Scientist: The hard part of this site is its mixed chemistry. A bundle of helices offers a nonpolar strip with a tryptophan in it, and around that strip sit arginine, acids, asparagine and histidines. A binder has to bury greasy side chains and still satisfy the charged rim. The target is HK97 gp10 family phage protein, a bacterial sequence, and the binder is an antibody Fv.

Target sequence: MADSFTKFKIRMGLRTEQIKRNAEKAVRRAAVAADTWVVLATPVDTGRARANWLTSIGSIGKETTQDTDGDGTATINASTRKIEQWSLGRGTIYITNSLPYIGLLDKGSSAQRPEGMTAGAIQAAQHQLDNAHLLK
Starting antibody, heavy then light chain: VH: EVQLQQSGPELEKPGASVKISCKASGYTFTYFSMNWVKQSNGKSLEWIGNILPAFDITSYNQKFKGRATLTVDKSSSTAYMQLKSLTSEDSAVYYCARAYGFSLRFEYWGQGTTLTVSS VL: DIQMTQSPASLSASVGETVTITCRASKNISGDVAWYQQKQGKSPQLLVYNADKLAEGVPSRFSGSGSGTQFSLKINSLQPEDFGSYYCQHYGSSPATFGGGTKLEIK

This is the structural model for those sequences.
Amino acid sequence: MADSFTKFKIRMGLRTEQIKRNAEKAVRRAAVAADTWVVLATPVDTGRARANWLTSIGSIGKETTQDTDGDGTATINASTRKIEQWSLGRGTIYITNSLPYIGLLDKGSSAQRPEGMTAGAIQAAQHQLDNAHLLK
Amino acid sequence: EVQLQQSGPELEKPGASVKISCKASGYTFTYFSMNWVKQSNGKSLEWIGNILPAFDITSYNQKFKGRATLTVDKSSSTAYMQLKSLTSEDSAVYYCARAYGFSLRFEYWGQGTTLTVSS
Amino acid sequence: DIQMTQSPASLSASVGETVTITCRASKNISGDVAWYQQKQGKSPQLLVYNADKLAEGVPSRFSGSGSGTQFSLKINSLQPEDFGSYYCQHYGSSPATFGGGTKLEIK
């Protein structure tokens, strides 16, 4: 009697943890996709706008940096490291750019990216979530 | 599960071109970069370049720029590497490898395609 | 380009031993270092990323460490399935570059 109830309780707990792990993977992949999109879609002159796509967890970062990143590799790697540290209960993943001119670039002020960047990032994140396998 | 299936062995003459395919399954093809790696003499590994299918954005190792061309067919989730002006030094095993996003660490590898270039 | 100098080029060890493979970067780098295992006739497989994180499914007897210019892969309690070749890789900037490899043979 007690043995049967204990086995059922244990199985439910293990299934719940698997669903949590799969959900965490899906969210991390969506965030990485969105970050990759905004960085690579951002027009390049010096690479400063790309380098200012910064990731934070739990609070919105408002910093800027003088760093430049022409191909986006270092910026994406840094964001990916932060996203890999995220788990359920750690709050929201924020991918932000605090440069005063970023809004103009997102509205298509540069010929390199007349369609802007953030709409594509949202679609990239959504595609990752749509393909998630929570029950694996 | 993630799988990368490459086309079969190639035998070519110097001066020719070759196109190797890599068919991907088990993930959203468009949001992970596809990379190509050359392995010479069963030992030396060299990154050739990558493509991010979402933007058709490519980058190349300078050593291969001008000779290698990376493309994708998004409808079939297939990446291609074309290598032209072949020499005997191009004889190697060529791998496709999927990165985690655009990060150049390679989570999944194809089985490899052997290219032999000889007179 | 960042050069990765890997040593030793070959290594013989018995089952149950602990081995360490090292990789030196040509300049200070972040921890964007990976380690790969390649068994004879097979493609490489990711073991370690970010210098010290195990890839999914990799046994805990593998560990990575290092910072700056010096990075190591350690294999505790060597098993028969661990023989093959091992490569370090830098990926913090383009181009990605690999070490020359270490062939691990079981005595």
């Amino acid at each position: 009697m007690a043995d049967s109830f204990t086995k059922f309780k244990i199985r439910m707990g293990l299934r719940t943890e698997q669903i949590k792990r799969n959900a965490e993977k899906a969210v991390r992949r969506a965030a990485v996709a969105a970050d990759t999109w905004v960085v690579l879609a951002t027009p390049v002159d010096t690479g400063r706008a790309r380098a200012n796509w910064l990731t934070s967890i739990g609070s919105i970062g408002k910093e800027t940096t003088q760093d430049t990143d022409g191909d986006g590799t270092a910026t994406i790697n840094a964001s990916t490291r932060k996203i890999e540290q995220w788990s359920l209960g750690r709050g929201t993943i924020y991918i932000t750019n605090s440069l005063p001119y970023i809004g103009l670039l997102d509205k298509g002020s540069s010929a390199q990216r007349p369609e802007g960047m953030t709409a594509g990032a949202i679609q990239a994140a959504q595609h990752q979530l749509d393909n998630a396998h929570l029950l694996k | 599960e993630v799988q990368l299936q490459q086309s079969g062995p190639e035998l070519e003459k110097p001066g020719a071109s070759v196109k190797i395919s890599c068919k991907a399954s088990g993930y959203t093809f468009t949001y992970f970069s596809m990379n190509w790696v050359k392995q010479s003499n069963g030992k030396s590994l060299e990154w050739i370049g990558n493509i991010l299918p979402a933007f058709d954005i490519t980058s190349y190792n300078q050593k291969f720029k001008g000779r290698a061309t990376l493309t994708v067919d998004k409808s079939s989730s297939t990446a291609y590497m074309q290598l032209k002006s072949l020499t005997s030094e191009d004889s190697a095993v060529y791998y496709c490898a999927r990165a985690y996003g655009f990060s150049l660490r390679f989570e999944y590898w194809g089985q490899g395609t052997t290219l032999t270039v000889s007179s | 380009d960042i050069q990765m100098t890997q040593s030793p080029a070959s290594l013989s060890a018995s089952v149950g031993e602990t081995v360490t493979i090292t990789c030196r970067a040509s300049k200070n780098i972040s921890g964007d270092v990976a380690w790969y295992q390649q068994k004879q006739g097979k493609s490489p497989q990711l073991l370690v990323y970010n210098a010290d994180k195990l890839a999914e499914g990799v046994p805990s007897r593998f560990s990575g460490s290092g910072s700056g210019t010096q990075f190591s892969l350690k294999i505790n309690s060597l098993q028969p399935e661990d023989f093959g070749s091992y490569y370090c890789q830098h990926y913090g900037s383009s181009p990605a570059t690999f070490g020359g490899g270490t062939k691990l043979e079981i005595k």

Colleague: Every structure and every binding outcome we discuss comes from a prediction model; no assay has measured any of it. Binder residues carry H: or L:, and bare names belong to the target. Numbering simply runs along each chain.

Scientist: Begin in CDR-L3 with L:S94T. The serine lies near D71 with only slight contact. What does an extra methyl do?

Colleague: Computed binding is essentially unchanged, so the starting antibody remains the parent sequence. L:T94 touches D71 and T73 just as lightly. The edit is small and keeps the hydroxyl, which probably explains the flat result.

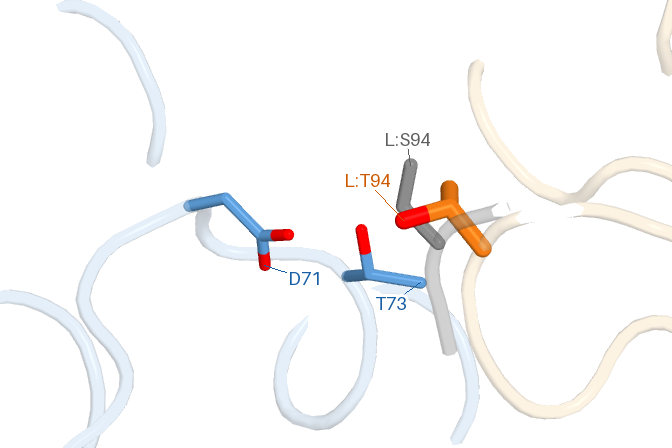
Close-up of L:S94T beside D71 and T73, with the old side chain in gray, the new one in orange and the target's residues in blue. Here and below, any dashes link polar atoms that lie close in one sampled model; the discussion ignores those that don't recur across predictions.

Scientist: Next, three edits in CDR-H3: H:Y100A/F102M/R105K. In the parent sequence H:Y100 packs against V32 and T80, H:F102 against L40 and I76, and H:R105 forms a salt bridge with E84.

Colleague: A large predicted loss, and the parent sequence stays. The model can't place this variant with confidence, so there are no new contacts to read. Losing two aromatic side chains at once may well matter, but the three edits can't be separated.

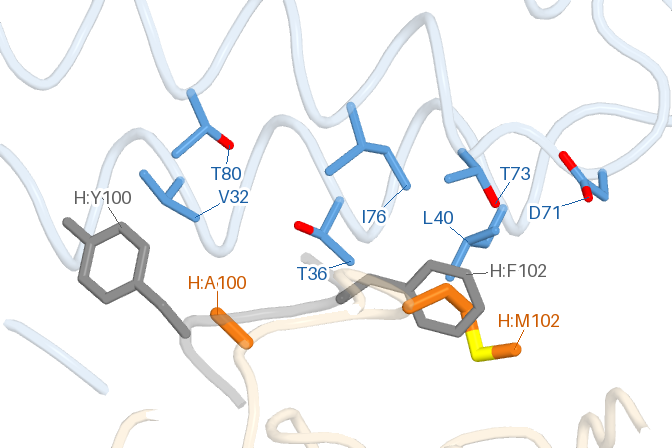
Close-up of H:F102M and H:Y100A with V32, T36, L40, D71, T73, I76 and T80.

Scientist: Back to L:94, now as L:S94E. That puts an acid where serine just grazes D71, itself an acid.

Colleague: This variant is predicted to bind better, and it becomes the parent sequence. L:E94 packs against D71, and its backbone hydrogen-bonds to that residue, despite the like charges. The antibody also shifts: H:T30 gains a hydrogen bond to H127, while H:Y31 leaves W37 and A124 for Q128 and N131. The contacts explain the gain only in part, since charge alone would argue against it.

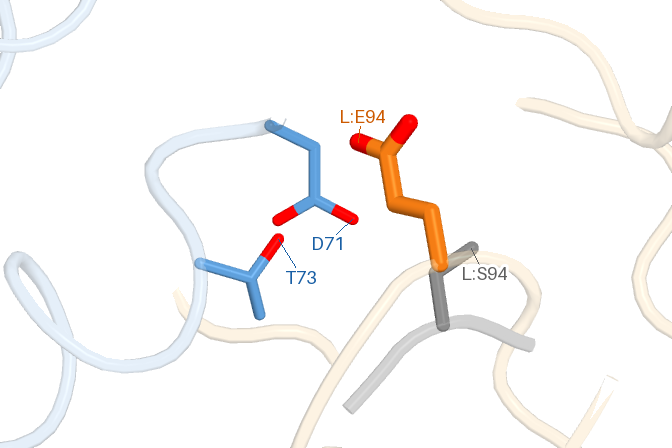
Close-up of L:S94E with D71 and T73.

Scientist: Now H:T28D/I57K with L:D32E. H:T28 in CDR-H1 makes slight contact with H133. H:I57 in CDR-H2 packs on W37 and L40. L:D32 in CDR-L1 contacts N77, hydrogen-bonds to it, and pairs with R81.

Colleague: Computed binding goes down by a wide margin, so the parent sequence holds. Again the model settles on no reliable placement, and the contacts can't say why. One suspicion is the lysine, which puts a charge where isoleucine met a nonpolar surface.

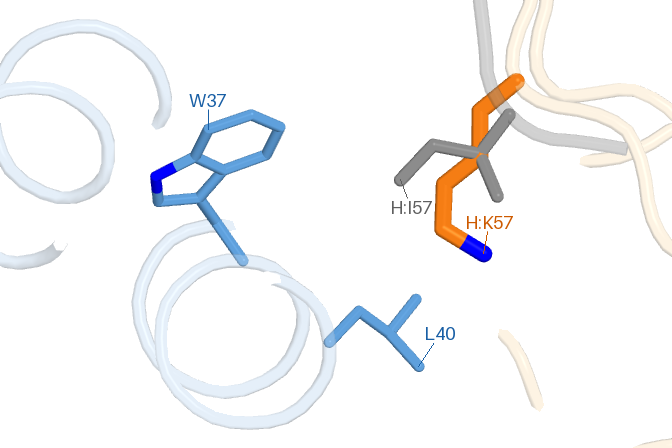
Close-up of H:I57K with W37 and L40, the variant laid onto the earlier design's pose.

Scientist: Consider H:S103Q/L:G92Y. H:S103, in CDR-H3, hydrogen-bonds to N77. L:G92, in CDR-L3, has light contact with T73, A74 and N77.

Colleague: It is a better predicted binder and becomes the parent sequence. H:Q103 keeps the hydrogen bond to N77 and also packs on N77 and T80. L:Y92 packs on A74, with a backbone-to-backbone hydrogen bond there. Both new side chains are larger and cover more of the target, a likely reason for the gain, though their shares are unknown.

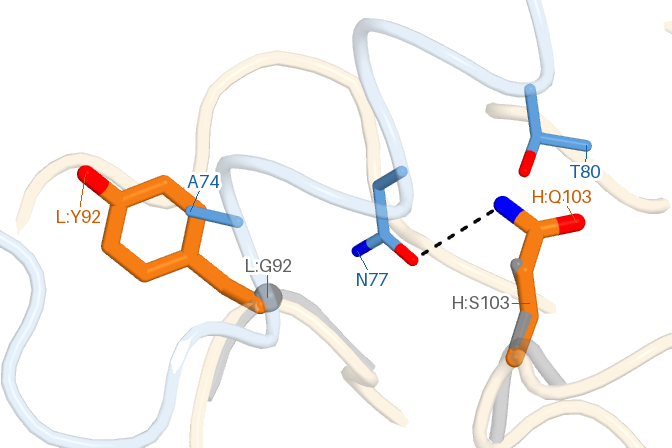
Close-up of H:S103Q and L:G92Y with A74, N77 and T80.

Scientist: What about H:Y100I/F102L with L:D32E? H:Y100 now packs on T80 and E84 and hydrogen-bonds to E84. H:F102 packs on V32, A33 and T36, and L:D32 still holds N77 and R81.

Colleague: A predicted loss, so the parent sequence stays. The antibody adopts a different pose: H:I100 packs on I76, H:L102 on R29, V32 and A33, and L:E32 pairs with R113 instead of R81. Isoleucine has no polar group to replace the tyrosine's bond to E84, which may contribute.

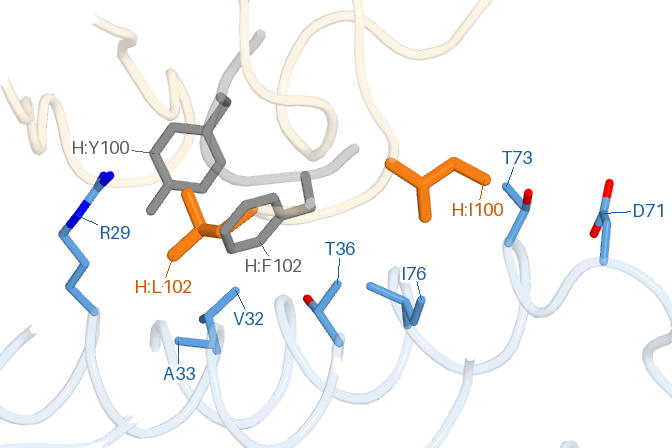
Close-up of H:F102L and H:Y100I with R29, V32, A33, T36, D71, T73 and I76.

Scientist: Then H:I57K/Y100I, with H:I57 on W37 and L40, and H:Y100 on T80 and E84 as before.

Colleague: Predicted binding is far worse, and the parent sequence is kept. H:K57 packs on L40 and D71 and hydrogen-bonds to T73, while H:I100 moves to R29 and V32. The lysine finds polar partners but loses W37, and the tyrosine's bond to E84 is gone. Either could plausibly cost binding.

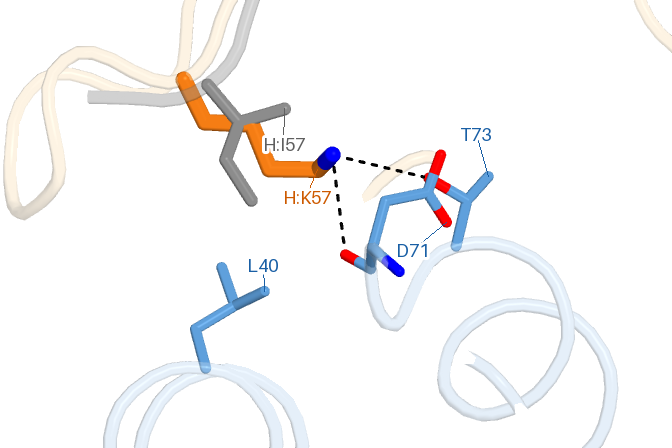
Close-up of H:I57K with L40, D71 and T73, the old binder laid onto the new pose.

Scientist: Take H:T28D/I57K, which leaves H:Y100 alone. H:T28 has only its slight contact with H133, and H:I57 its packing on W37 and L40.

Colleague: Another large predicted loss; the parent sequence doesn't change. H:D28 packs on H127 and hydrogen-bonds to it, yet H:K57 has no steady partner. Giving up nonpolar contact for a charged side chain probably outweighs what the aspartate gains.

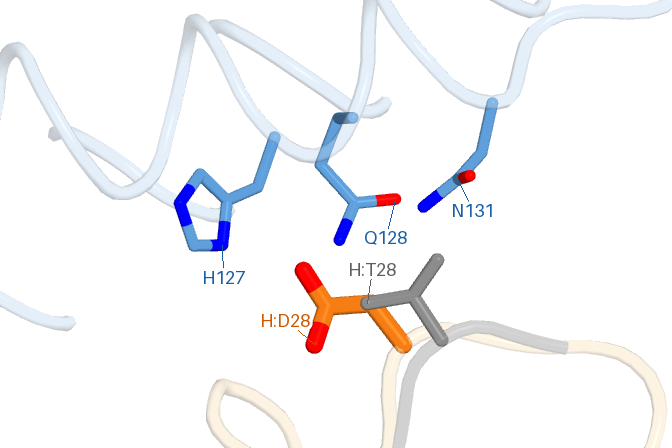
Close-up of H:T28D with H127, Q128 and N131, the old binder laid onto the new pose.

Scientist: And all three together, H:T28D/I57K/Y100I, from the same starting contacts?

Colleague: Computed binding falls steeply, and the parent sequence remains. H:D28 hydrogen-bonds to H127 and Q128, H:K57 forms a salt bridge with D71, and H:I100 packs on V32. Even with that salt bridge, the lysine is in a losing variant. It is common to all four variants tried with it, though it was never tested alone.

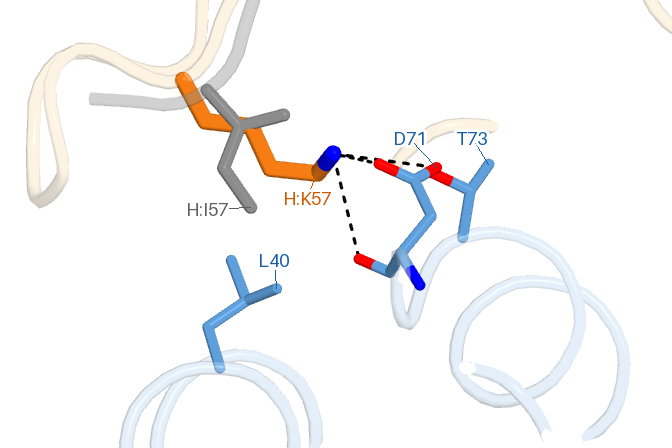
Close-up of H:I57K with L40, D71 and T73, the old binder laid onto the new pose.

Scientist: Now H:Y31A with L:N50D/E94R. H:Y31, in CDR-H1, packs on R29, Q128 and N131, and its side chain hydrogen-bonds to the backbone of the latter two. L:N50, in CDR-L2, grazes R81. L:E94 sits against D71.

Colleague: This variant is predicted to bind better and becomes the parent sequence. H:A31 keeps only R29. L:D50 forms a salt bridge with R81, and L:R94 packs on D71, with hydrogen bonds from both its backbone and its side chain. Better charge matching at R81 and D71 is a reasonable explanation, but the three edits came together.

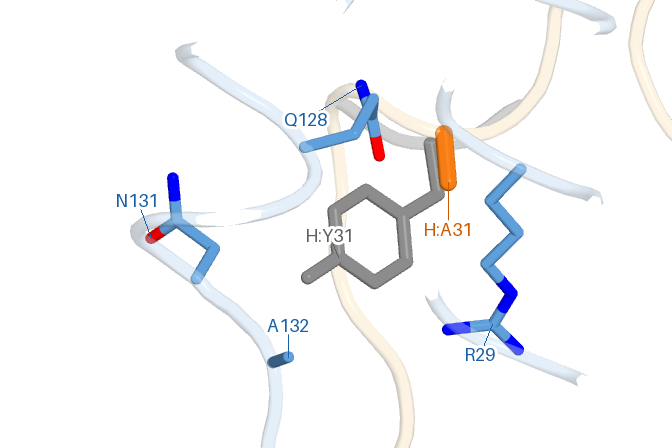
Close-up of H:Y31A with R29, Q128, N131 and A132.

Scientist: Try H:F55R/Y100N. H:F55, in CDR-H2, packs on A33, T36, W37 and A124; H:Y100 still holds T80 and E84.

Colleague: A much poorer predicted binder, so the parent sequence stands. H:R55 keeps only W37, H:N100 has slight contact with T80 and E84, and H:I57 loses both W37 and L40. Replacing phenylalanine with a charged residue on a nonpolar surface likely hurts, as may the loss of the tyrosine ring.

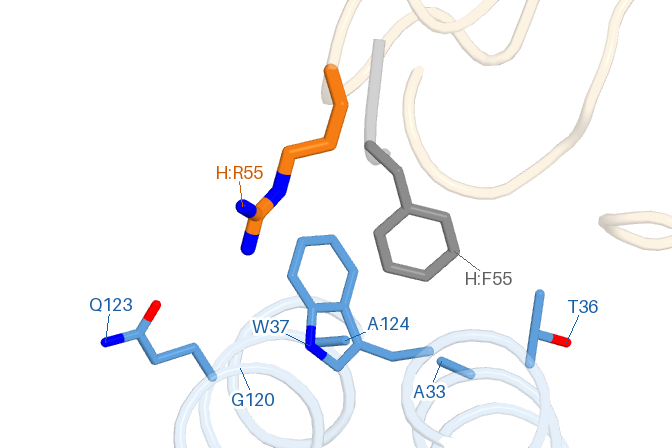
Close-up of H:F55R with A33, T36, W37, G120, Q123 and A124.

Scientist: Next is H:F32Y/Y100R with L:D32P. H:F32, in CDR-H1, packs on R29. H:Y100 contacts T80 and E84, and L:D32 contacts N77 and R81.

Colleague: The predicted loss is large, and the parent sequence is retained. No trustworthy placement emerges, so the contacts offer no account. Proline does remove the acid that paired with R81, one possible factor among three edits.

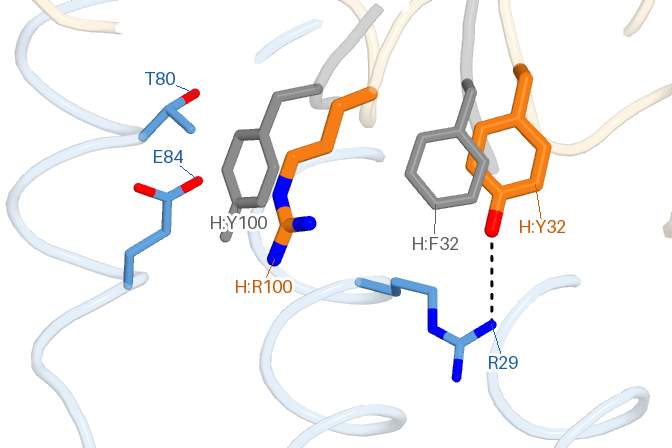
Close-up of H:Y100R and H:F32Y with R29, T80 and E84.

Scientist: How about H:T30N/L:D50W? H:T30 packs on H127, hydrogen-bonds to it, and makes a backbone hydrogen bond to Q128. L:D50 is paired with R81.

Colleague: It is predicted to bind worse, leaving the parent sequence in place. H:N30 keeps both hydrogen bonds but not the packing. L:W50 packs on N77 and R81 and hydrogen-bonds to E84, yet R81 loses its salt bridges to both L:50 and L:D32. That lost charge pairing is the likeliest cost.

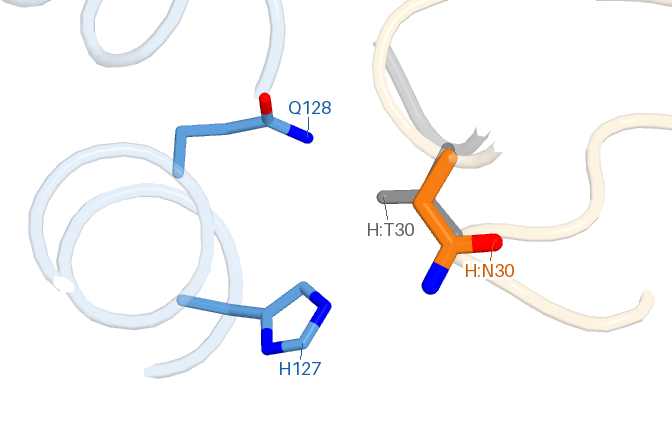
Close-up of H:T30N with H127 and Q128.

Scientist: And L:S93T, in CDR-L3, where serine lightly touches D71 and T73?

Colleague: No real change in computed binding, so the parent sequence stays. L:T93 hydrogen-bonds to D71, but L:R94 already engages that residue, so the extra bond may add little.

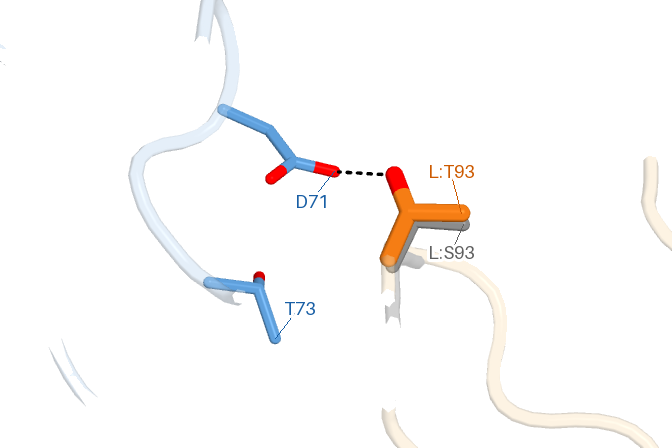
Close-up of L:S93T with D71 and T73.

Scientist: Which design is best overall, then?

Colleague: The variant that brought in H:Y31A/L:N50D/E94R, on top of H:S103Q/L:G92Y. Against the starting antibody it shows a large predicted gain.

Final antibody, heavy then light chain: VH: EVQLQQSGPELEKPGASVKISCKASGYTFTAFSMNWVKQSNGKSLEWIGNILPAFDITSYNQKFKGRATLTVDKSSSTAYMQLKSLTSEDSAVYYCARAYGFQLRFEYWGQGTTLTVSS VL: DIQMTQSPASLSASVGETVTITCRASKNISGDVAWYQQKQGKSPQLLVYDADKLAEGVPSRFSGSGSGTQFSLKINSLQPEDFGSYYCQHYYSRPATFGGGTKLEIK

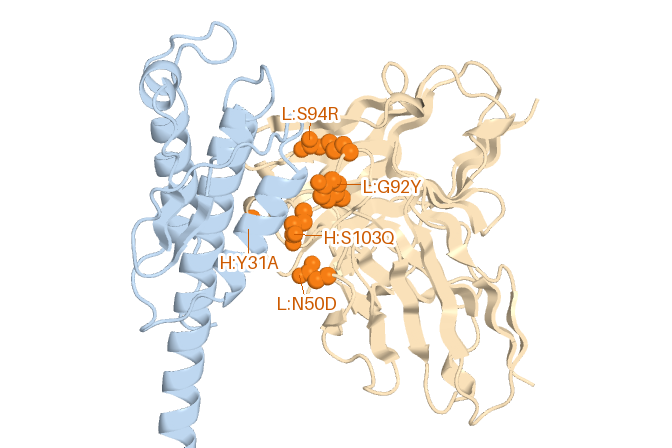
The whole final complex, target in pale blue and binder in pale orange, with the side chains that differ from the start as orange spheres.

Scientist: So what does this target want from a binder?

Colleague: The predictions favor nonpolar side chains on the helical strip: H:F55 on A33, T36, W37 and A124, H:I57 on W37 and L40, and H:F102 on V32, A33 and T36. Avoid charge there. Lysine at H:57 and arginine at H:55 appear only in variants with large predicted losses, though always beside other edits.

At H:100, keep tyrosine, which packs on T80 and E84 and hydrogen-bonds to E84. Alanine, isoleucine, asparagine and arginine all came with predicted losses, again never alone.

R81 favors acids, supplied by L:D32 and L:D50. N77 suits polar partners such as H:Q103 and L:D32, and L:Y92 covers A74. Near D71, L:94 is more forgiving: glutamate alone brought a predicted gain, and arginine arrived with a further one, so charge isn't the whole story. At H:31, the large tyrosine seems dispensable, since alanine sits in the best design, but its own effect is untested.